A binder for this type II toxin-antitoxin system RelE/ParE family toxin, from Gammaproteobacteria, faces a mixed surface. Aromatic and aliphatic side chains lie among lysines, arginines and glutamates, so it has to cover nonpolar patches without burying charges unpaired. All structures and binding outcomes here are computer predictions, not measurements.

The target sequence: MTDGNLLEIGNEYRLTNSSLSDIVLTIREVMRIFKTRYFHRWAKSENLSDSQLKTAISELMKGLHDGDLGSYIYKKRIPILGKGKRGGLRTIIAYRAEDKAFFVYGYAKNVQANITPKEKEAYKKLSKTYFDMKELELQSLLKIGELIEVL

The starting binder, which meets it with two helices: EETEADKRRREGYAEALIELVDMLANSSSKTNKLALVLAINDVQIAIWKHLVDVRRRMEEERRRRQ

Predicted structure:
């Protein structure tokens, strides 16, 4: 006769391990990334890929950025091919740790040198708007294409 | 290089964004909120079109000088 009943009692232990694995996956996959319709069109015109956007967010999550403007707004440089890292594109990102990131503005340095205090105020207010949105409101914007999720 | 007139135009768009966001913050209607977000994004598209035009003018000036 086998001791098979003791092995079946161990099945409850395995169910506990599966639950822990789900918790670990949830912790690792925290950041949702969005583009405004404007940013999507601008990024396309600059040949800026979603992969480059994800890299920028990964760096921002590690504290690497080109200016903390307050109110969860960050400046972030993204290199362009053939121009080196410091000559590339500039982005304005609404980022809140363990929540969401929204790419809300972008420009090339040779078109616009920097953002102005008025523009900074505008993007701080816009950031608050997006972070205050409930999920149903976000889903409505995604459905009509005013926000685009970076997957 | 961006002109002072072009810079002022960008700041005019920023003022419009601020006004729309303030209206959004004071709105209690889901329909009005959605309409205001659409308007905000339309202003952002106008900014993009302006920047495209600025770059086109800079490139034309460079070609004329060659």
């Amino acid at each position: 006769m086998t001791d098979g009943n003791l092995l079946e009692i161990g099945n409850e232990y395995r169910l506990t391990n599966s639950s822990l694995s789900d918790i670990v996956l949830t912790i690792r996959e925290v950041m949702r990334i969005f583009k405004t319709r404007y940013f999507h069109r601008w990024a396309k015109s600059e040949n800026l890929s979603d992969s480059q956007l994800k890299t920028a967010i990964s760096e921002l999550m590690k504290g690497l950025h080109d200016g903390d403007l307050g109110s969860y707004i960050y400046k972030k440089r993204i290199p362009i091919l053939g121009k080196g890292k410091r000559g590339g594109l500039r982005t304005i990102i609404a980022y809140r740790a363990e929540d969401k990131a929204f790419f809300v503005y972008g420009y090339a340095k040779n078109v616009q040198a920097n953002i102005t205090p008025k523009e900074k105020e505008a993007y701080k207010k816009l950031s608050k708007t997006y972070f205050d949105m409930k999920e149903l409101e976000l889903q409505s914007l995604l459905k009509i294409g005013e926000l685009i999720e970076v997957l | 290089e961006e002109t002072e007139a072009d810079k002022r135009r960008r700041e005019g768009y920023a003022e419009a964004l601020i006004e729309l966001v303030d209206m959004l913050a004071n709105s209690s209607s889901k329909t009005n909120k959605l309409a205001l977000v659409l308007a905000i994004n339309d202003v952002q598209i106008a900014i993009w079109k302006h920047l495209v035009d600025v770059r086109r003018r800079m490139e034309e000036e460079r070609r004329r000088r060659q």

## Trial 1: Q44D

Q44D, in helix 2, gives a predicted gain and becomes the running best. Gln44 lies against target Tyr38 and hydrogen-bonds to the backbone of target Val104. Aspartate keeps only the Tyr38 contact and sits near the like charge of target Glu146, so the local chemistry does not explain the gain. Adjustments elsewhere may, including a new hydrogen bond from binder Asn41 to target Arg37.

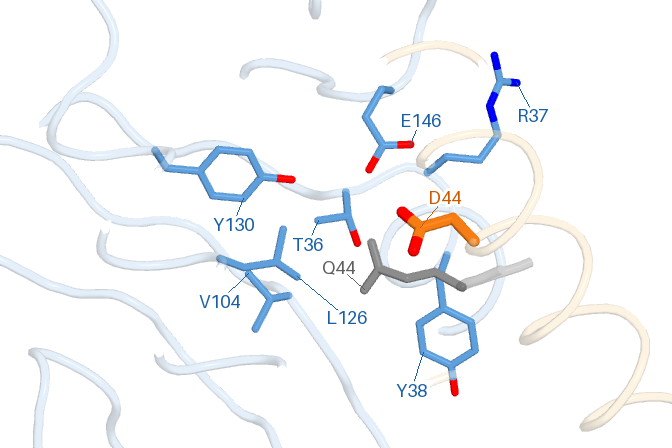
Q44D near target Tyr38, Val104 and Glu146, with the old side chain gray, the new one orange and target residues blue. In every panel, a dashed line is a polar contact in that particular model; the description keeps to bonds found in a majority of the models.

## Trial 2: R55E

With R55E, computed binding goes down sharply. Arg55, late in helix 2, hydrogen-bonds to target Ser45 and pairs with target Glu46. Glutamate finds a salt bridge to target Arg86 but puts a negative charge beside Glu46, probably a poor exchange in this pose.

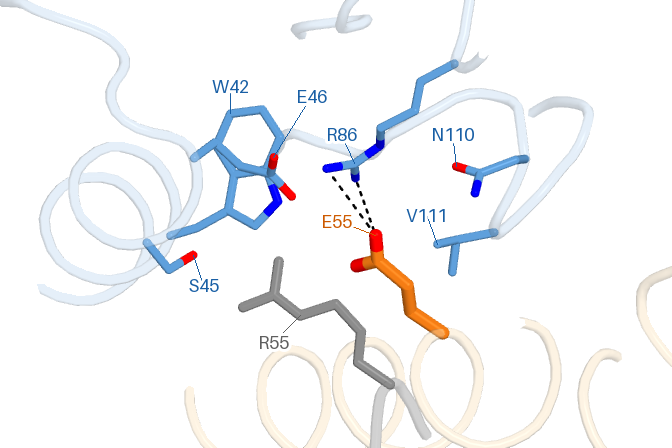
R55E with target Ser45, Glu46 and Arg86.

## Trial 3: D22L

D22L, in helix 1, scores far below the running best. Asp22 forms a salt bridge with target Lys125, whereas leucine rests against target Thr129. The new contact apparently cannot replace the charge pair.

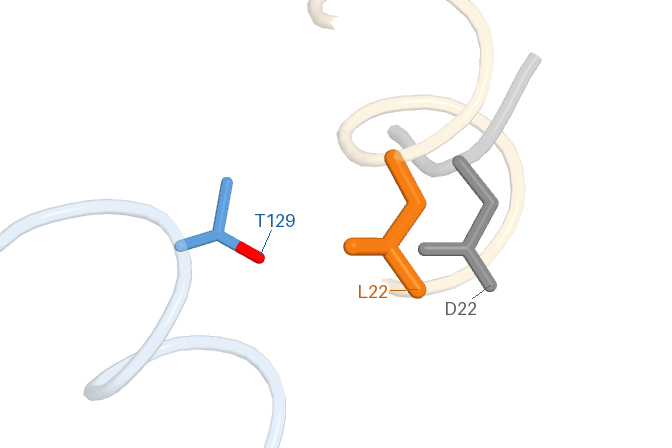
D22L beside target Thr129, with the old binder overlaid on the new pose.

## Trial 4: V21D and I47M

Together, V21D and I47M bring a large predicted loss. Binder Val21 touches target Lys125 and Leu126; aspartate pairs with the lysine but leaves the leucine. On helix 2, methionine loses the contact Ile47 makes with target Tyr38. Either loss of nonpolar packing could be responsible.

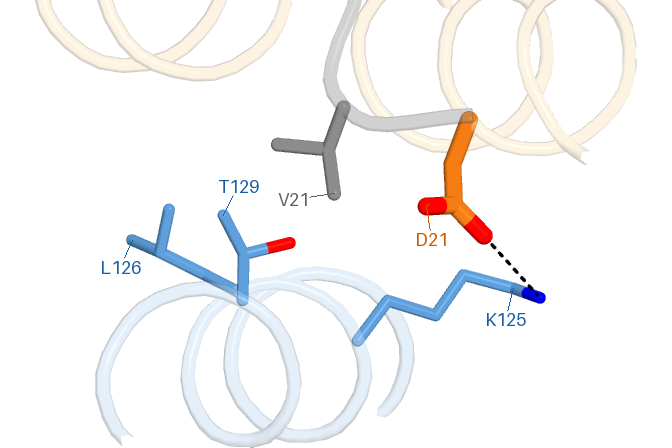
V21D with target Lys125, Leu126 and Thr129.

## Trial 5: V21E

V21E alone is predicted to bind much worse. Glutamate still reaches target Lys125 and Leu126, but holding a carboxylate against leucine probably carries a desolvation cost that valine avoids. The salt bridge from binder Lys33 to target Glu137 also disappears.

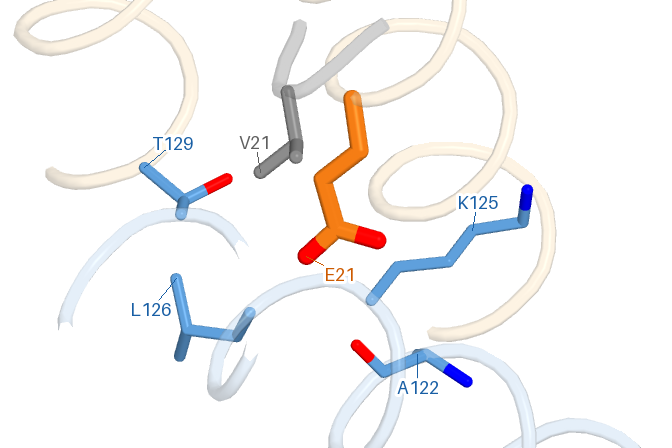
V21E among target Ala122, Lys125 and Leu126.

## Trial 6: I47K

The mutation I47K produces a large predicted loss. Ile47 sits against target Tyr38, and with lysine there the binder cannot be placed reliably. A charge may be hard to bury at this spot, though there are no trustworthy new contacts to judge from.

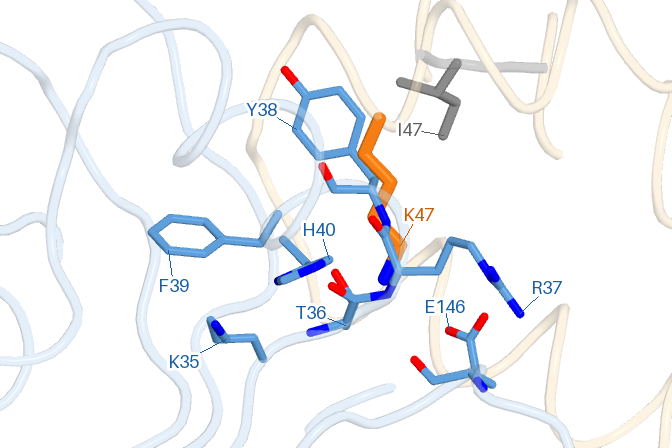
I47K overlaid on the earlier pose, near target Arg37, Tyr38 and Phe39.

## Trial 7: L38A and I47H

Computed binding goes up with L38A and I47H, and both join Q44D in the running best. Binder Leu38 touches target Ile144; the smaller alanine meets target Glu146, and its backbone hydrogen-bonds to target Arg37. His47 exchanges packing against target Tyr38 for a hydrogen bond to target Tyr105, something its polar ring can offer and isoleucine cannot.

The whole binder shifts as well: its Lys7 and Arg10 lose contacts, while its Leu17, Val21 and Leu24 gain target Tyr123, Ala122 and Thr129, respectively. The benefit may come from this reseating, and neither mutation can be credited alone.

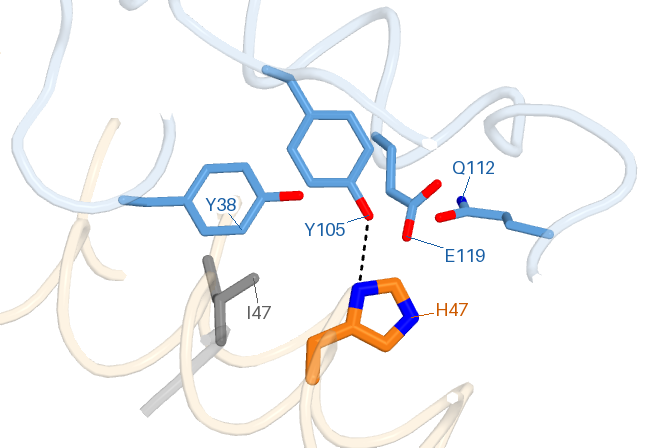
I47H with target Tyr38, Tyr105, Gln112 and Glu119.

## Trial 8: L17F and R55A

The pair L17F and R55A scores far below the new running best. Binder Leu17 fits against target Ala122 and Tyr123, and binder Arg55 now hydrogen-bonds to the backbone of target Asn110. The variant has no dependable pose, so crowding by phenylalanine and loss of the arginine both remain possible causes.

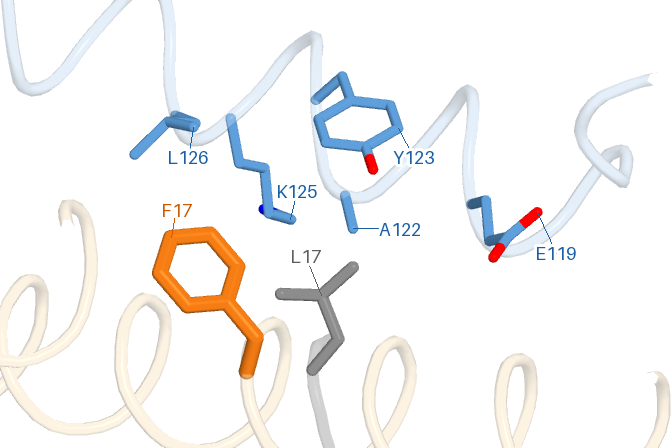
L17F near target Ala122, Tyr123 and Leu126.

## Trial 9: V21L and K49S

Combining V21L with K49S gives a predicted loss. Leucine touches the same target residues as valine: Ala122, Lys125 and Leu126. Ser49 removes a positive charge near target Arg41 but makes no stable contact. Easing that repulsion ought to help, so leucine's bulk is a suspect, but the contacts do not settle it.

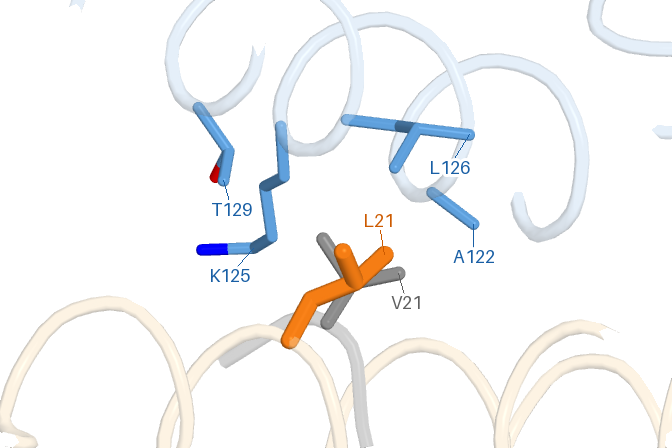
V21L against target Ala122, Lys125 and Leu126.

## Trial 10: V37I

V37I leaves computed binding about level and is not kept. In helix 2, isoleucine retains valine's contact with target Leu141 and adds target Met133, while binder Arg55 lets go of target Asn110. This nonpolar patch seems to have room for another carbon, without net benefit.

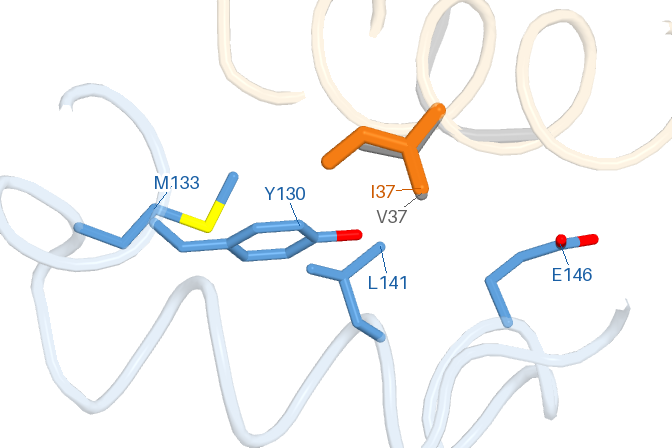
V37I beside target Met133 and Leu141.

## Trial 11: A14I and L24I

With A14I and L24I, both in helix 1, computed binding drops steeply. Ala14 only grazes the target, whereas isoleucine presses on target Lys118 and Glu119; position 24 keeps target Thr129. The pose moves, separating binder Leu17 from target Tyr123 and binder Val21 from target Ala122. Bulk at 14 may lever the helix aside, though L24I could contribute.

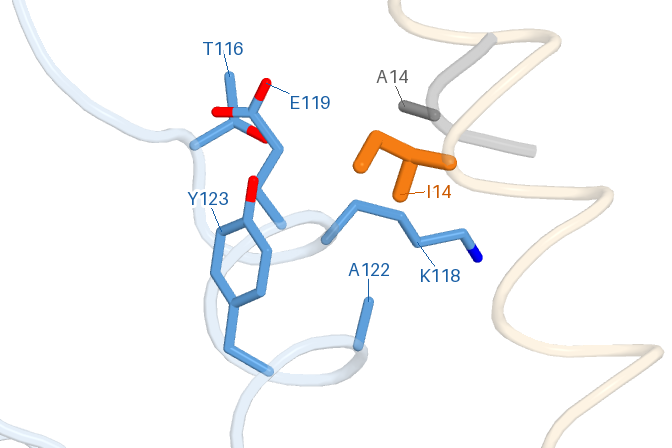
A14I with target Thr116, Lys118 and Glu119.

## Trial 12: D44L and W48Y

D44L with W48Y scores about the same as the running best, which stays unchanged. Leu44 keeps contact with target Tyr38 and Tyr105 and replaces aspartate's hydrogen bond to target Tyr123 with packing. Tyr48 gives up tryptophan's contacts with target Arg41 and Ser45 but hydrogen-bonds to the target's Trp42 and Ala108 backbone. This aromatic region may accept either arrangement, or the two effects may cancel.

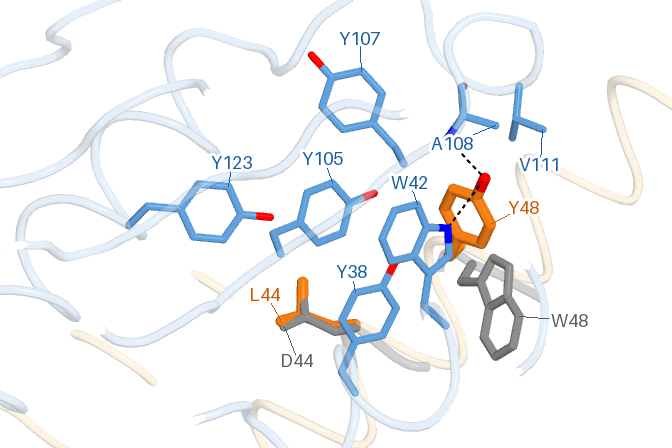
W48Y and D44L among target Tyr38, Trp42, Tyr105, Ala108 and Tyr123.

## Trial 13: R55A

On its own, R55A is predicted to bind far worse. Alanine cannot make arginine's hydrogen bond to the backbone of target Asn110, and no reliable pose emerges. A long polar side chain may help seat this end of helix 2. The mutation could account for trial 8, leaving the effect of L17F unknown.

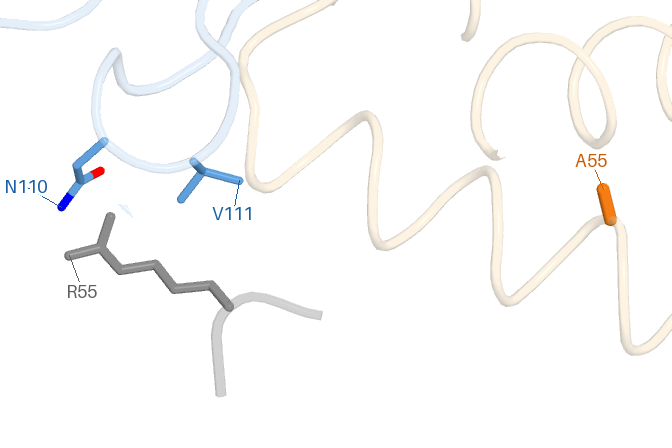
R55A overlaid on the earlier pose, beside target Asn110 and Val111.

## Trial 14: L34W

A large predicted loss follows L34W. Binder Leu34 nestles against target Ser140, Leu141 and Ile144. Tryptophan touches target Glu137 and Ser140 but neither aliphatic residue, suggesting that the ring is too large for leucine's niche.

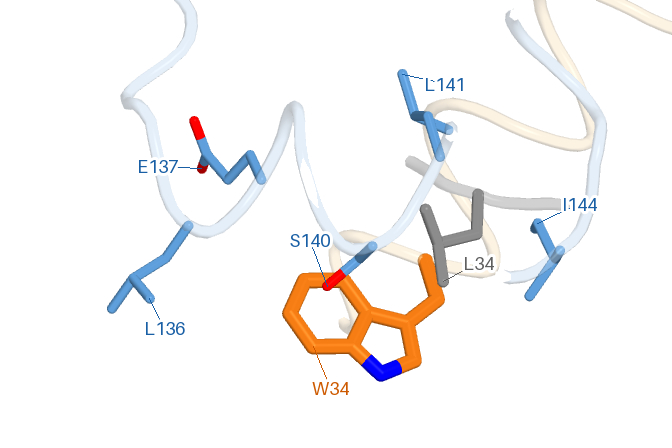
L34W with target Glu137, Ser140, Leu141 and Ile144.

## Trial 15: A38G

A38G makes little difference to computed binding, and alanine stays. Glycine loses the contact with target Glu146 but preserves the backbone hydrogen bond to target Arg37, so the methyl group seems dispensable.

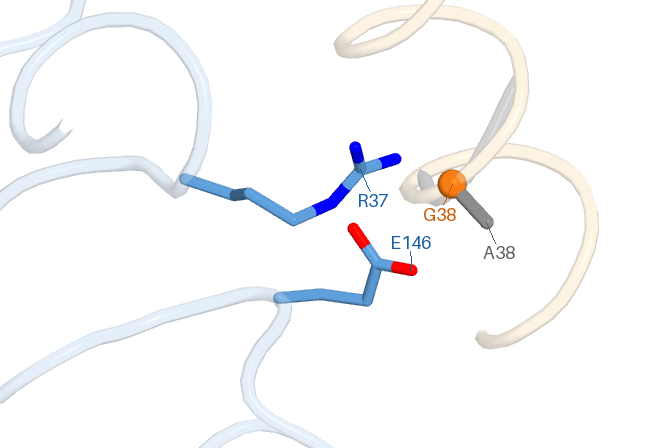
A38G near target Arg37 and Glu146.

## Trial 16: D42T

D42T scores level with the running best and is not carried forward. The salt bridge from binder Asp42 to target Arg37 becomes a hydrogen bond from threonine. A neutral polar partner appears sufficient for this arginine.

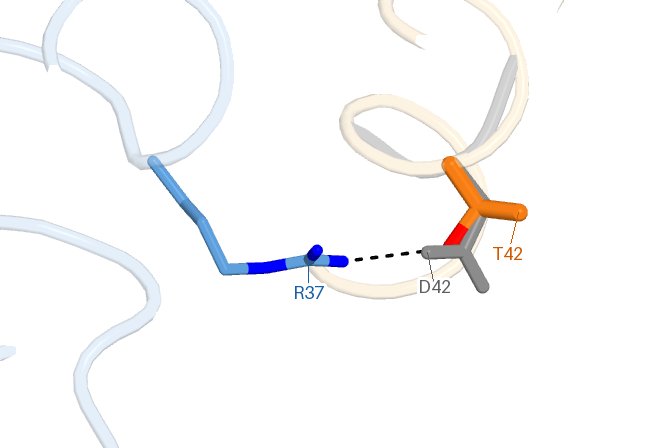
D42T beside target Arg37.

## Trial 17: E15R and R55E

Predicted binding is essentially unchanged by E15R with R55E, and neither is kept. Arg15 loses glutamate's salt bridge to target Lys118, and Glu55 only brushes target Asn110. Unlike in trial 2, Arg55 has no bridge to target Glu46 to lose, which may soften the reversal. The contacts do not explain why glutamate is tolerated where alanine is not, and E15R may compensate.

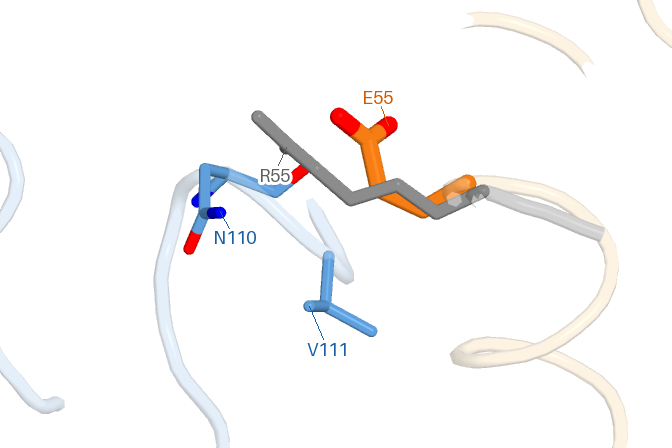
R55E with target Asn110 and Val111.

## The overall best design

The best of the series carries Q44D, L38A and I47H. It scores far above the start, with a confidently predicted interface.

Its sequence: EETEADKRRREGYAEALIELVDMLANSSSKTNKLALVAAINDVDIAHWKHLVDVRRRMEEERRRRQ

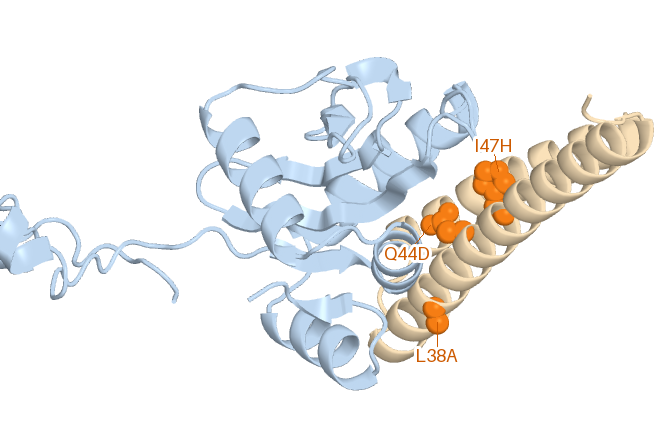
The final complex, with the target pale blue, the binder pale orange and side chains that differ from the start as orange spheres.

## What this target wants

On binder helix 1, the predictions favor nonpolar Leu17, Ile18 and Val21 against the target helix around Ala122, with Asp22 paired to target Lys125. Acids at 21 and leucine at 22 are disfavored. Added bulk at 14 or 21 is suspect, though tested only in paired mutations.

On helix 2, they favor Leu34 and valine or isoleucine at 37 against target Leu141, a small residue at 38 together with His47, and a polar partner at 42 for target Arg37. The target's aromatic patch accepts binder Asp44 with Trp48, or Leu44 with Tyr48. Arginine is the best-supported choice at 55, where glutamate's effect depends on context. Tryptophan at 34, lysine at 47 and alanine at 55 each bring large predicted losses and are best avoided.